# Editing a Three-Helix Minibinder Against an Archaeal Mut7-C RNAse Domain Protein

## The target and its site

The target is a Mut7-C RNAse domain-containing protein from Archaea; the sequence used here may be only one domain of it. The binder is a 90-residue minibinder built mainly of helices.

Target sequence: MADRPKFSVDEMLGSLARWLRIMGYDTIYHRDQSDTEIVNTAWEEGRFLLTRDKELAFRAGDGGLFIEDDDVMGQLKQVSKLLGLTLDESLTRCTMCNGELETLSPKEAEELVPEGALKNNDEFFRCMRCGKVYWKGTHWVDIRARLESVD

Starting binder sequence: GLKEAERYLKEAKKEVKKVEKAIDAGLGSKKRRERIRREAKEALKKIKKVEKEVKKAAKDPEVQKMYMWRLNMGALALDLRLRAFLRKLQ

Modelled complex:
């Protein structure tokens, strides 16, 4: 089974980074870093570099992709065309900080999750880095539908 | 070494483009789908040769790591793209 790719995303592509994380991809969102710092991180960690900077994309060669579309769904379509992106339904990545998610026990969920979400959902997750809580609410149906149009 | 890996990657890129063009032209008959599937699997074998040559070069501490990274990512991208094509062919 081919490994899921990891990404480095430059500061102009924040929405793309969040959507890649929604799909379950390990994605670094680079801010306030030089081109050299970004490229070094990408090669040291084995990441595809996604950028709207033509010079940076040229420097990366086959290690990068110049992102053409302004719209995030078009951007995802471009990346998926190259890499065959898939949605990981198991919720593994924090959309805010890229941390790994862990499943909450029922007791932990009762303490951390709003009552409405507890009533309507049976699985809850917490980011091990930043503590943000996630679940597959009604928005997940919309997320899945939007991602189906990317293929 | 890395020069050999680059040669295999260039060849694999050509093969992937042929597979893509064949798919864009339509999948057609069962016989045509089987031929496209076979061509995709042959391209995957060439991508494995890229990976093998990069791993051999990585044992040399003086190897150009950025060049190695670009080859690995290129190979990974082609591998993933071919696997997506194979999913369309069943």
């Amino acid at each position: 089974m081919a490994d899921r790719p990891k990404f480095s995303v430059d500061e102009m592509l924040g929405s793309l980074a969040r959507w890649l994380r929604i799909m379950g991809y390990d994605t670094i969102y680079h801010r306030d870093q030089s081109d050299t710092e970004i490229v070094n991180t990408a090669w040291e960690e084995g990441r595809f570099l996604l950028t709207r900077d033509k010079e940076l994309a040229f420097r990366a060669g086959d290690g990068g992709l110049f992102i053409e579309d302004d719209d995030v769904m078009g951007q995802l379509k471009q990346v998926s065309k190259l890499l065959g992106l898939t949605l990981d339904e198991s919720l593994t990545r924090c959309t805010m900080c890229n941390g790994e998610l862990e499943t909450l026990s029922p007791k932990e969920a009762e303490e951390l999750v709003p009552e409405g979400a507890l009533k309507n959902n049976d699985e809850f997750f917490r980011c091990m880095r930043c503590g943000k809580v996630y679940w597959k609410g009604t928005h997940w149906v919309d997320i899945r539908a939007r991602l189906e149009s990317v293929d | 070494g890395l020069k050999e890996a680059e040669r295999y990657l260039k060849e694999a890129k050509k093969e992937v483009k042929k597979v893509e063009k064949a798919i864009d032209a339509g999948l057609g008959s069962k016989k045509r789908r089987e031929r496209i599937r076979r061509e995709a699997k042959e391209a995957l074998k060439k991508i494995k040769k890229v990976e093998k040559e990069v791993k051999k070069a990585a044992k040399d501490p003086e190897v150009q790591k950025m060049y190695m990274w670009r080859l690995n990512m290129g190979a990974l991208a082609l591998d993933l793209r071919l696997r997506a094509f194979l999913r369309k062919l069943q």

The site on the target mixes greasy and charged surface. Val39, Ala42 and Trp43 lie on a helix, Phe48 and Leu49 on a strand, and Leu82 and Leu83 on another helix. Around them sit the loop residues Met1 to Asp3, Pro5, Gly46, Arg47, Asp62 and Gly63, with Arg59 and Ala60 on a helix nearby. In the starting design, the binder's third helix makes most of the contacts, and Lys13 on its first helix forms a salt bridge with the target's Asp62.

Nothing here is measured in a laboratory: the structures are predicted, and each effect is called from how a structure prediction model scores the interface. Each step below edits the running best, which at first is the starting design.

## Step 1: Leu80 to Pro

The binder's Leu80, on helix 3, packs against the target's Pro5 and Leu83. The edit replaces it with proline. The variant underperforms the running best in silico by a wide margin, so the starting design stays in place. Pro80 keeps Leu83 but loses Pro5, and its neighbours suffer too: Arg70 lets go of the target's Ala60, while Leu76 and Ala77 both lose Phe48. Proline fits poorly inside a helix, so a disturbed helix 3 is the likely cause.

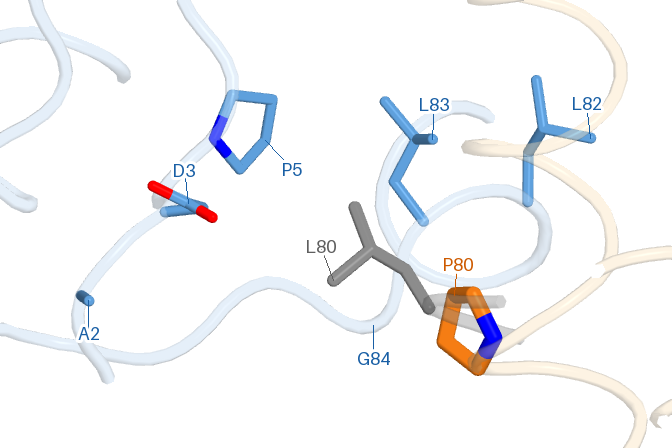
Close-up of the binder's Leu80 to Pro edit, with the old side chain in gray, the new one in orange and target residues including Pro5, Leu82 and Leu83 in blue. Here and below, any dashes link polar atoms that lie close in one sampled model; a bond that most other predictions lack is treated as absent in the text.

## Step 2: Met66 to Glu

Met66, near the start of the binder's helix 3, packs on the target's Val39. The edit swaps this greasy side chain for an acidic one. In silico, the variant outperforms the running best by a large margin and replaces it. Glu66 still packs on Val39, adds Trp43, and forms a salt bridge with the target's Arg59. Farther along, the binder's Arg81 gains contact with the target's Lys81, including a hydrogen bond to its backbone. The opposite charges of Glu66 and Arg59 probably account for much of the gain.

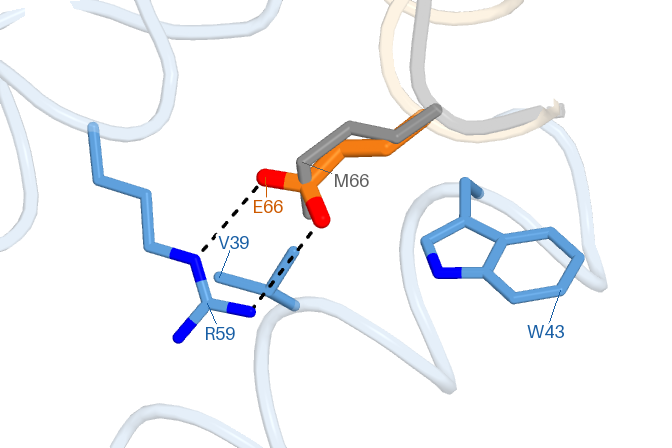
Close-up of the binder's Met66 to Glu edit, with the target's Val39, Trp43 and Arg59.

## Step 3: Arg70 to Met, Leu76 to Phe, Ala77 to Gly

Three helix 3 residues change together. In the running best, now carrying Glu66, Arg70 packs on the target's Ala60, Leu76 on Met1 and Pro5, and Ala77 on Leu82. The triple variant falls far short, underperforming in silico, and is not carried forward. The whole binder shifts. Phe76 moves onto the target's Gly46, Arg47 and Phe48, while Met70 and Gly77 make only slight contacts. The binder's Trp69 loses Ala42 and its hydrogen bond to the backbone of Arg47, and Lys65 loses Trp43; a few new contacts, such as Met73 with Trp43, do not make up for this. The larger phenylalanine may force the shift, but the three edits cannot be separated.

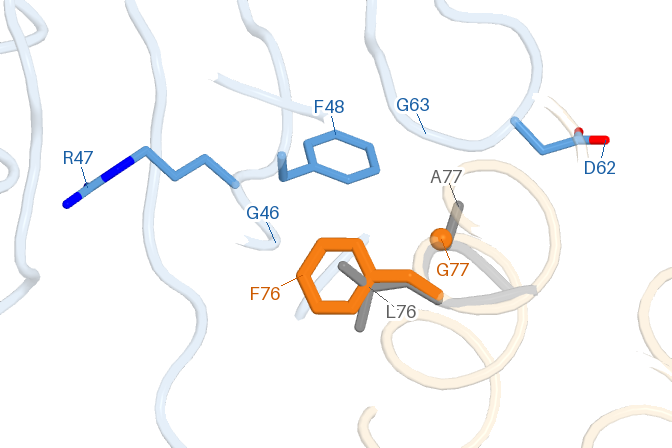
Close-up of the binder's Leu76 to Phe and Ala77 to Gly edits, the old binder laid onto the new pose, with the target's Gly46, Arg47, Phe48, Asp62 and Gly63.

## Step 4: Arg83 to Glu

Arg83, toward the end of the binder's helix 3, packs on the target's Ala2. The edit reverses its charge. The variant performs on a par with the running best in silico, and the running best is kept. Glu83 touches both Met1 and Ala2 and hydrogen-bonds to the backbone of Ala2, while the binder's Asp79 and Leu80 also reach Ala2. Why these extra contacts bring no predicted gain is not clear from the structure.

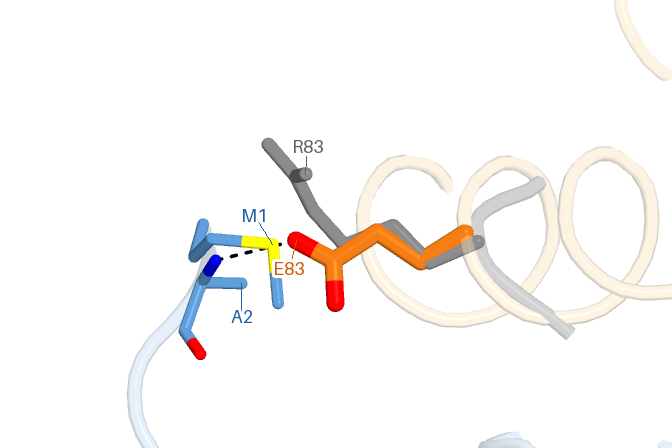
Close-up of the binder's Arg83 to Glu edit, with the target's Met1 and Ala2.

## Step 5: Leu80 to Asn

The binder's Leu80 changes again, this time to a polar residue; as before, the leucine packs on the target's Pro5 and Leu83. In silico there is next to nothing between the variant and the running best, which stays as it is. Asn80 keeps both contacts and adds a hydrogen bond to the backbone of the target's Asp3. Nearby, the binder's Ala77 gains Leu83 and Arg83 gains Met1. The new polar contact may simply offset the loss of greasy surface.

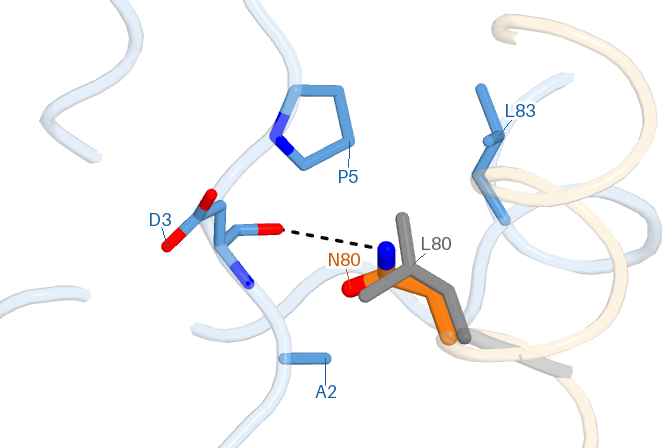
Close-up of the binder's Leu80 to Asn edit, with the target's Ala2, Asp3, Pro5 and Leu83.

## Step 6: Glu66 to Lys

Glu66 packs on the target's Val39 and Trp43 and pairs with Arg59. The edit puts a positive charge in its place. The variant plainly underperforms the running best in silico and is set aside. Lys66 keeps only Trp43, although the binder's Arg70 gains a hydrogen bond to the backbone of Arg59. Lysine and the target's Arg59 carry like charges, which probably explains the drop.

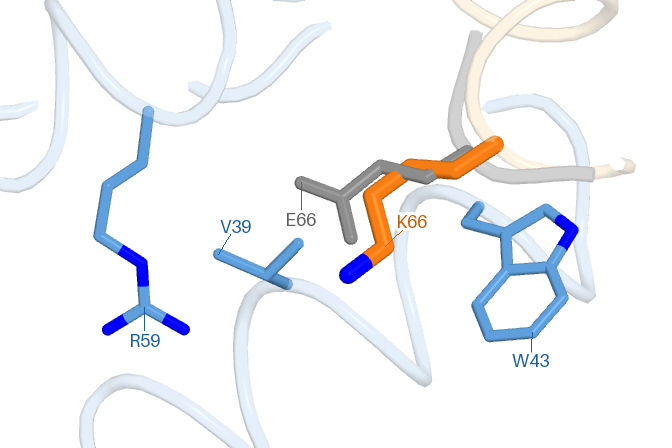
Close-up of the binder's Glu66 to Lys edit, with the target's Val39, Trp43 and Arg59.

## Step 7: Leu9 to Tyr

Leu9, on the binder's first helix, makes only marginal contact with the target's Asp62. The edit offers a larger side chain with a hydroxyl group. In silico the variant underperforms, and the running best does not change. Tyr9 does pack on Asp62 and hydrogen-bond to it, but the binder's Lys13 loses its salt bridge with that same residue. Arg70 also gains a hydrogen bond to the backbone of Arg59. A likely reading is that the tyrosine's contact does not repay the lost charge pair.

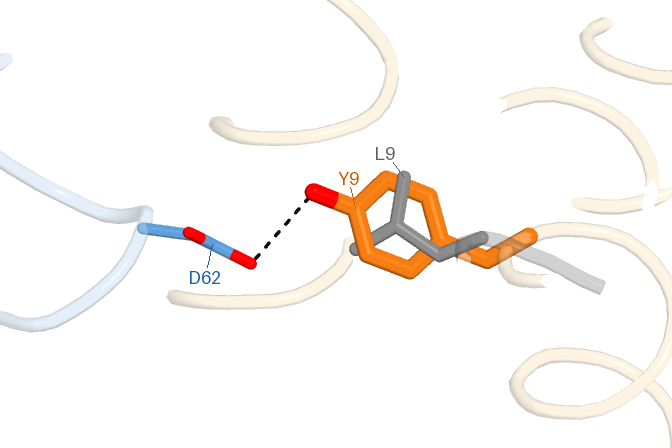
Close-up of the binder's Leu9 to Tyr edit, with the target's Asp62.

## Step 8: Met73 to Phe

Met73, midway along the binder's helix 3, packs on the target's Gly46, Arg47, Phe48 and Gly63. The edit exchanges its flexible chain for an aromatic ring. The variant underperforms the running best in silico by a wide margin and is dropped. The model no longer places the binder with confidence, so no new contacts can be read. The stiff, bulky ring may not fit where methionine does.

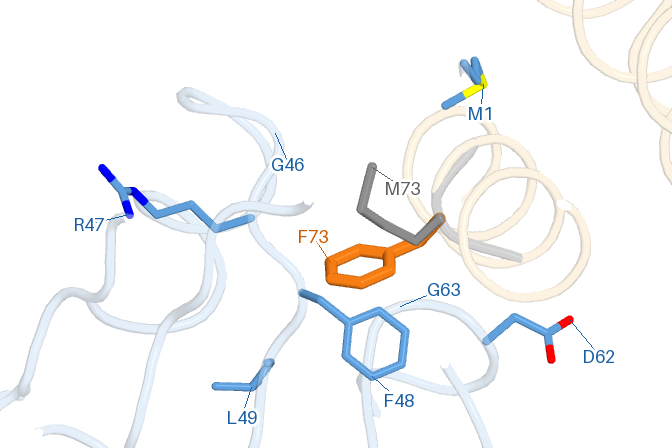
Close-up of the binder's Met73 to Phe edit, the variant laid onto the earlier design's pose, with target residues including Gly46, Arg47, Phe48 and Gly63.

## Step 9: Lys65 to Trp, Arg70 to Tyr, Met73 to Tyr

Three aromatic residues enter the binder's helix 3 at once. Lys65 packs on the target's Trp43, Arg70 on Ala60, and Met73 on the same four residues as before. Again the variant underperforms in silico, and heavily; the running best stands. The predicted placement is too uncertain to show what the new side chains touch. The ring at position 73 may be part of the trouble, as in step 8, but the other two edits could contribute as much.

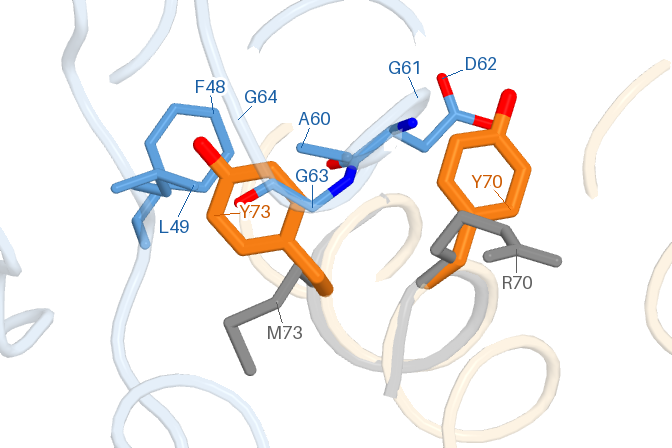
Close-up of the binder's Met73 to Tyr and Arg70 to Tyr edits, the variant laid onto the earlier design's pose, with target residues including Phe48, Ala60, Asp62 and Gly63.

## Step 10: Lys13 to Val, Gly74 to Ser, Asp79 to Ser

In the running best, the binder's Lys13 forms its salt bridge with the target's Asp62, Gly74 lightly touches the same aspartate, and Asp79 lightly touches Met1 and Ala2. All three change together. The variant underperforms in silico, by a clear but not extreme amount, and goes no further. Val13 and Ser79 have no steady contact with the target, while Ser74 hydrogen-bonds to Asp62. Trp69 gains Val39, and Arg81 loses Lys81. Valine cannot replace lysine's charge, which may matter here, though the edits are not tested apart.

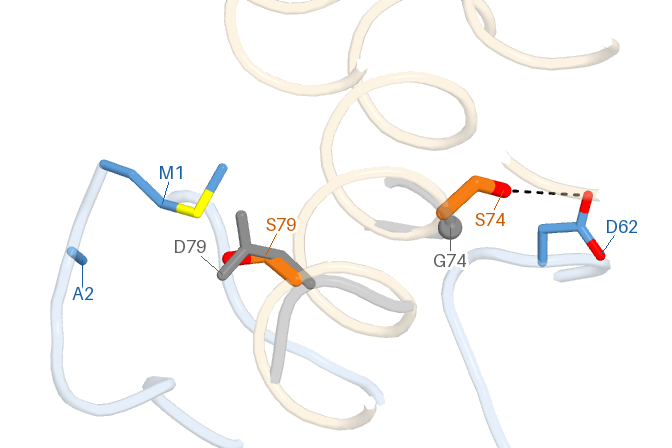
Close-up of the binder's Gly74 to Ser and Asp79 to Ser edits, with the target's Met1, Ala2 and Asp62.

## Step 11: Val16 to Ala, Leu80 to Asn, Arg83 to Glu

This step joins the edits of steps 4 and 5 to a new one on the binder's first helix, where Val16 has no steady contact with the target. Leu80 packs on the target's Pro5 and Leu83, and Arg83 on Ala2. The combination outperforms the running best in silico and takes its place. Asn80 and Glu83 make the same contacts as they do singly, including hydrogen bonds to the backbones of Asp3 and Ala2. The binder's Leu76 gains Asp3, Ala77 gains Leu83 and Asp79 gains Ala2, while Arg81 loses Lys81. Ala16 still touches nothing steadily. The two polar contacts may work better together, but Val16 to Ala is never tried alone, so the credit stays shared.

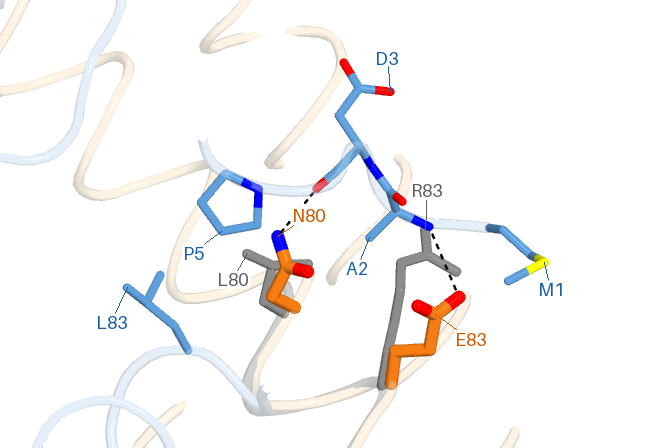
Close-up of the binder's Leu80 to Asn and Arg83 to Glu edits, with the target's Met1, Ala2, Asp3, Pro5 and Leu83.

## Step 12: Gln64 to Glu, Glu66 to Lys, Met73 to Gln

Gln64, in the loop before the binder's helix 3, has no steady contact with the target. Glu66 holds its salt bridge with Arg59, and Met73 packs on Gly46, Arg47, Phe48 and Gly63. With all three changed, the variant underperforms in silico, and the design from step 11 remains the running best. Glu64 still finds no steady partner, Lys66 packs on Trp43 without the salt bridge, and Gln73 keeps only Phe48 and Gly63. The reversed charge opposite Arg59 is a plausible contributor, as in step 6, but not the only candidate.

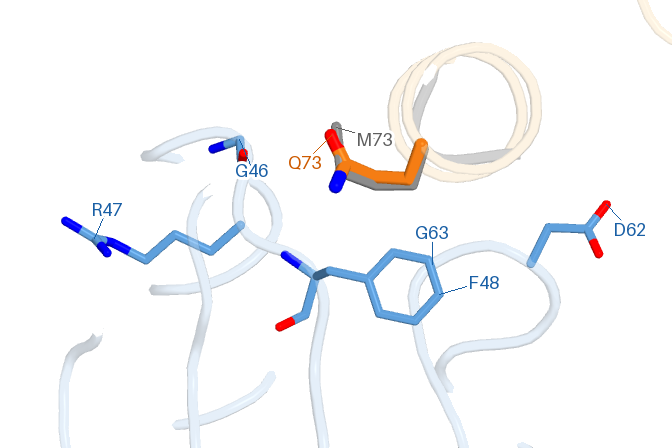
Close-up of the binder's Met73 to Gln edit, with target residues including Gly46, Arg47, Phe48 and Gly63.

## Step 13: Lys65 to Arg, Met73 to Pro, Ala84 to Lys

The binder's Lys65 packs on the target's Trp43, Met73 on its usual four residues, and Ala84 lightly touches Gly84. The three edits together underperform in silico by a large margin, and none is kept. No trustworthy placement emerges, so the new contacts are unknown. Proline in mid-helix is a likely source of the damage, although the other edits are not excluded.

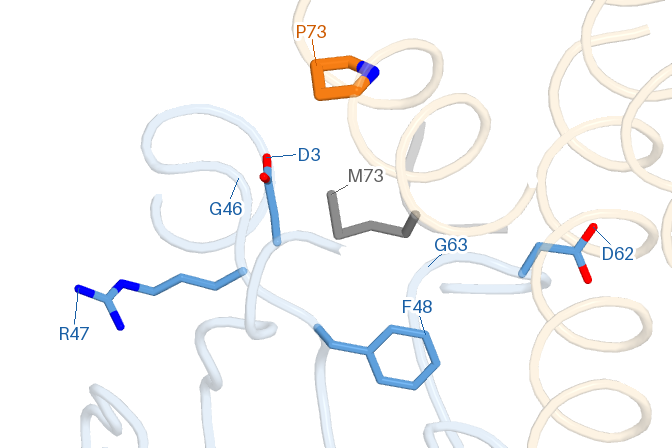
Close-up of the binder's Met73 to Pro edit, the variant laid onto the earlier design's pose, with target residues including Gly46, Arg47, Phe48 and Gly63.

## Step 14: Ala77 to Val

Ala77, on the binder's helix 3, packs on the target's Leu83. The edit adds a little greasy bulk. Small as it is, the variant underperforms the running best in silico by a wide margin and is rejected. Val77 packs on Phe48 and Leu82 instead of Leu83, while the binder's Arg70 loses Ala60 and Met73 loses Arg47. The extra bulk probably disturbs a close fit.

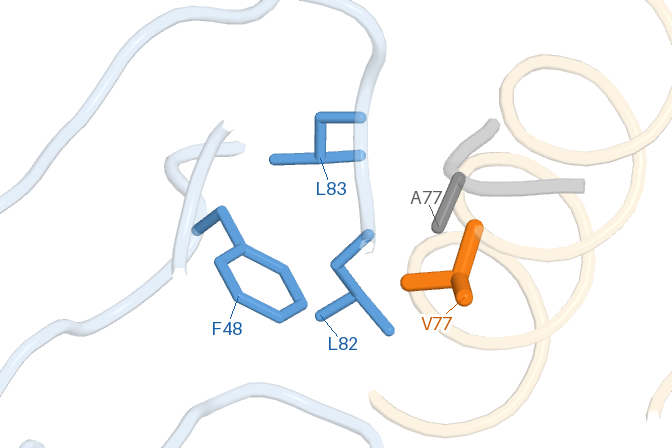
Close-up of the binder's Ala77 to Val edit, with the target's Phe48, Leu82 and Leu83.

## Step 15: Glu15 to Gln

Glu15 sits on the binder's first helix, without steady contact with the target. The edit removes its charge and keeps its approximate size. The variant underperforms in silico, and the running best is retained. Gln15 makes no steady contact either, so the interface offers no explanation for the drop.

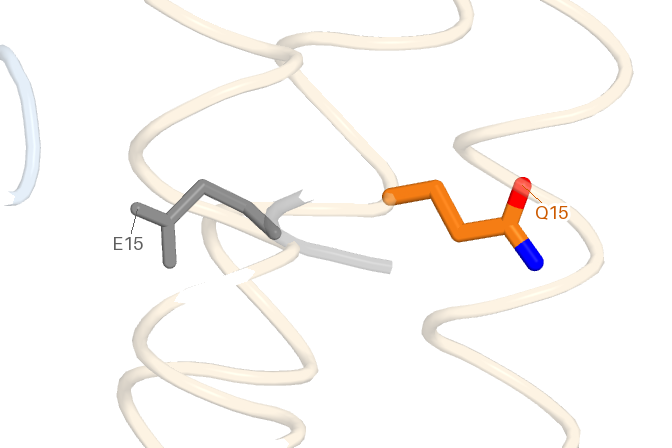
Close-up of the binder's Glu15 to Gln edit, the old binder laid onto the new pose, with no target residue close enough to be drawn.

## Step 16: Trp69 to Tyr, Met73 to Gln, Glu83 to Arg

The binder's Trp69 packs on the target's Ala42, Trp43, Ala60 and Gly63 and hydrogen-bonds to the backbone of Arg47. Met73 packs on its four residues, and Glu83 on Met1 and Ala2, with a hydrogen bond to the backbone of Ala2. Changed together, they underperform the running best in silico, and it is left unaltered. Tyr69 keeps all of the tryptophan's contacts and adds Gly46 and a hydrogen bond to the backbone of Gly63. Gln73, however, loses Arg47 and Phe48, Arg83 loses its hydrogen bond, and the binder's Lys65 and Arg70 lose Trp43 and Ala60. Polar glutamine may suit the Met73 position less well, but the blame cannot be divided.

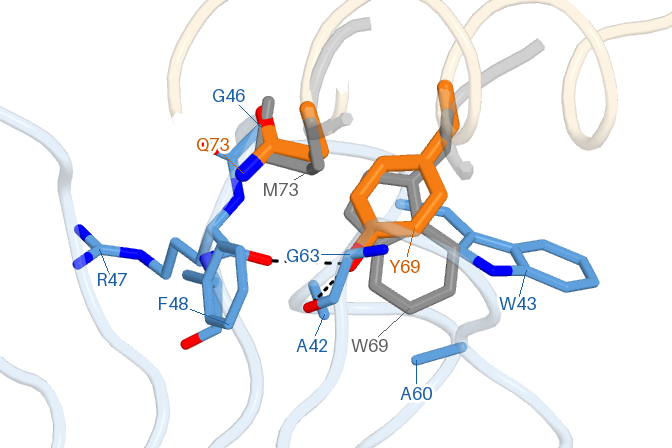
Close-up of the binder's Trp69 to Tyr and Met73 to Gln edits, with target residues including Ala42, Trp43, Arg47, Phe48 and Gly63.

## Step 17: Glu66 to Phe

Glu66 holds its salt bridge with the target's Arg59. The edit tests an aromatic ring in its place. The variant underperforms in silico by a large margin and is not adopted. Phe66 packs on Trp43, but the salt bridge is gone. An uncharged ring cannot pair with Arg59, which is the likely reason.

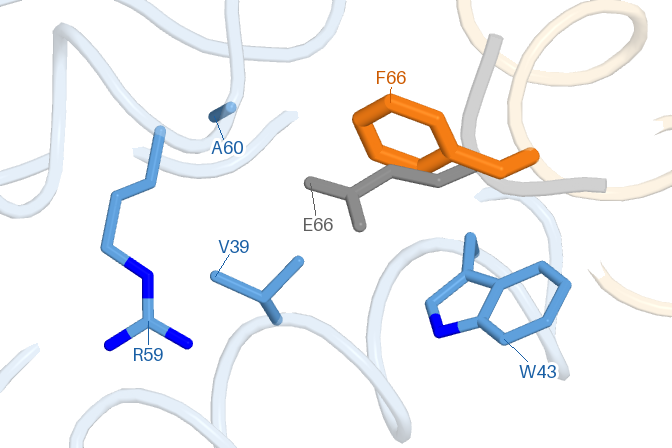
Close-up of the binder's Glu66 to Phe edit, with the target's Val39, Trp43, Arg59 and Ala60.

## The final design

The overall best is the design from step 11. It differs from the start by Val16 to Ala, Met66 to Glu, Leu80 to Asn and Arg83 to Glu, and it outperforms the start in silico by a wide margin.

Final binder sequence: GLKEAERYLKEAKKEAKKVEKAIDAGLGSKKRRERIRREAKEALKKIKKVEKEVKKAAKDPEVQKEYMWRLNMGALALDNRLEAFLRKLQ

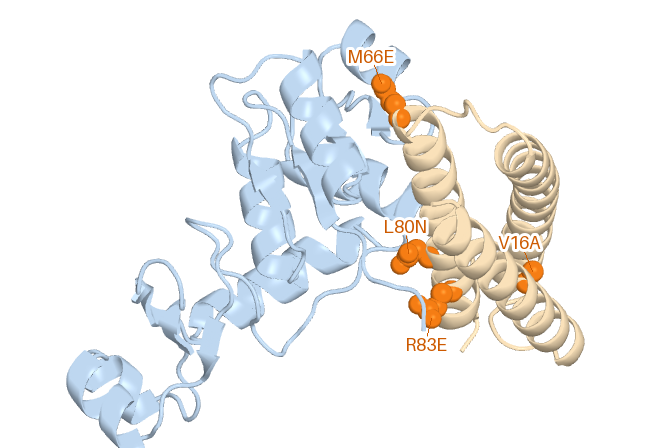
The whole final complex, with the target in pale blue, the binder in pale orange and the side chains that differ from the start as orange spheres.

## What this target wants from a binder

The predictions favor a helix laid across the target's greasy patch, with charged and polar side chains matched to its surroundings. The clearest lesson is at binder position 66, where an acidic residue faces the target's Arg59. Glutamate far outperforms methionine, and lysine and phenylalanine each underperform it when tried alone.

At position 73, methionine is favored against Gly46, Arg47, Phe48 and Gly63. Phenylalanine alone does far worse; tyrosine, glutamine and proline also appear in weaker variants, but only alongside other edits. Position 77 calls for a small residue: valine alone is costly, while glycine is tried only within a failing trio, so alanine remains the safest choice.

Position 80 accepts leucine or asparagine about equally when changed alone, but not proline. Position 83 likewise tolerates arginine or glutamate. Asparagine and glutamate reach the backbones of the target's Asp3 and Ala2, and they belong to the combination that improves the design, though Val16 to Ala shares that credit.

Trp69 spans Ala42, Trp43, Ala60 and Gly63 and is worth keeping, although its only replacement, tyrosine, comes with other edits. Lys65 on Trp43 and Arg70 on Ala60 are similarly untested alone. The target's Asp62 suits a basic partner: Lys13 fills that role early on, and Lys46 does so in the final design. Crowding Asp62 from position 9 is best avoided. Finally, Glu15 is a reminder that a residue away from the interface can still matter to the prediction, for reasons the contacts do not show.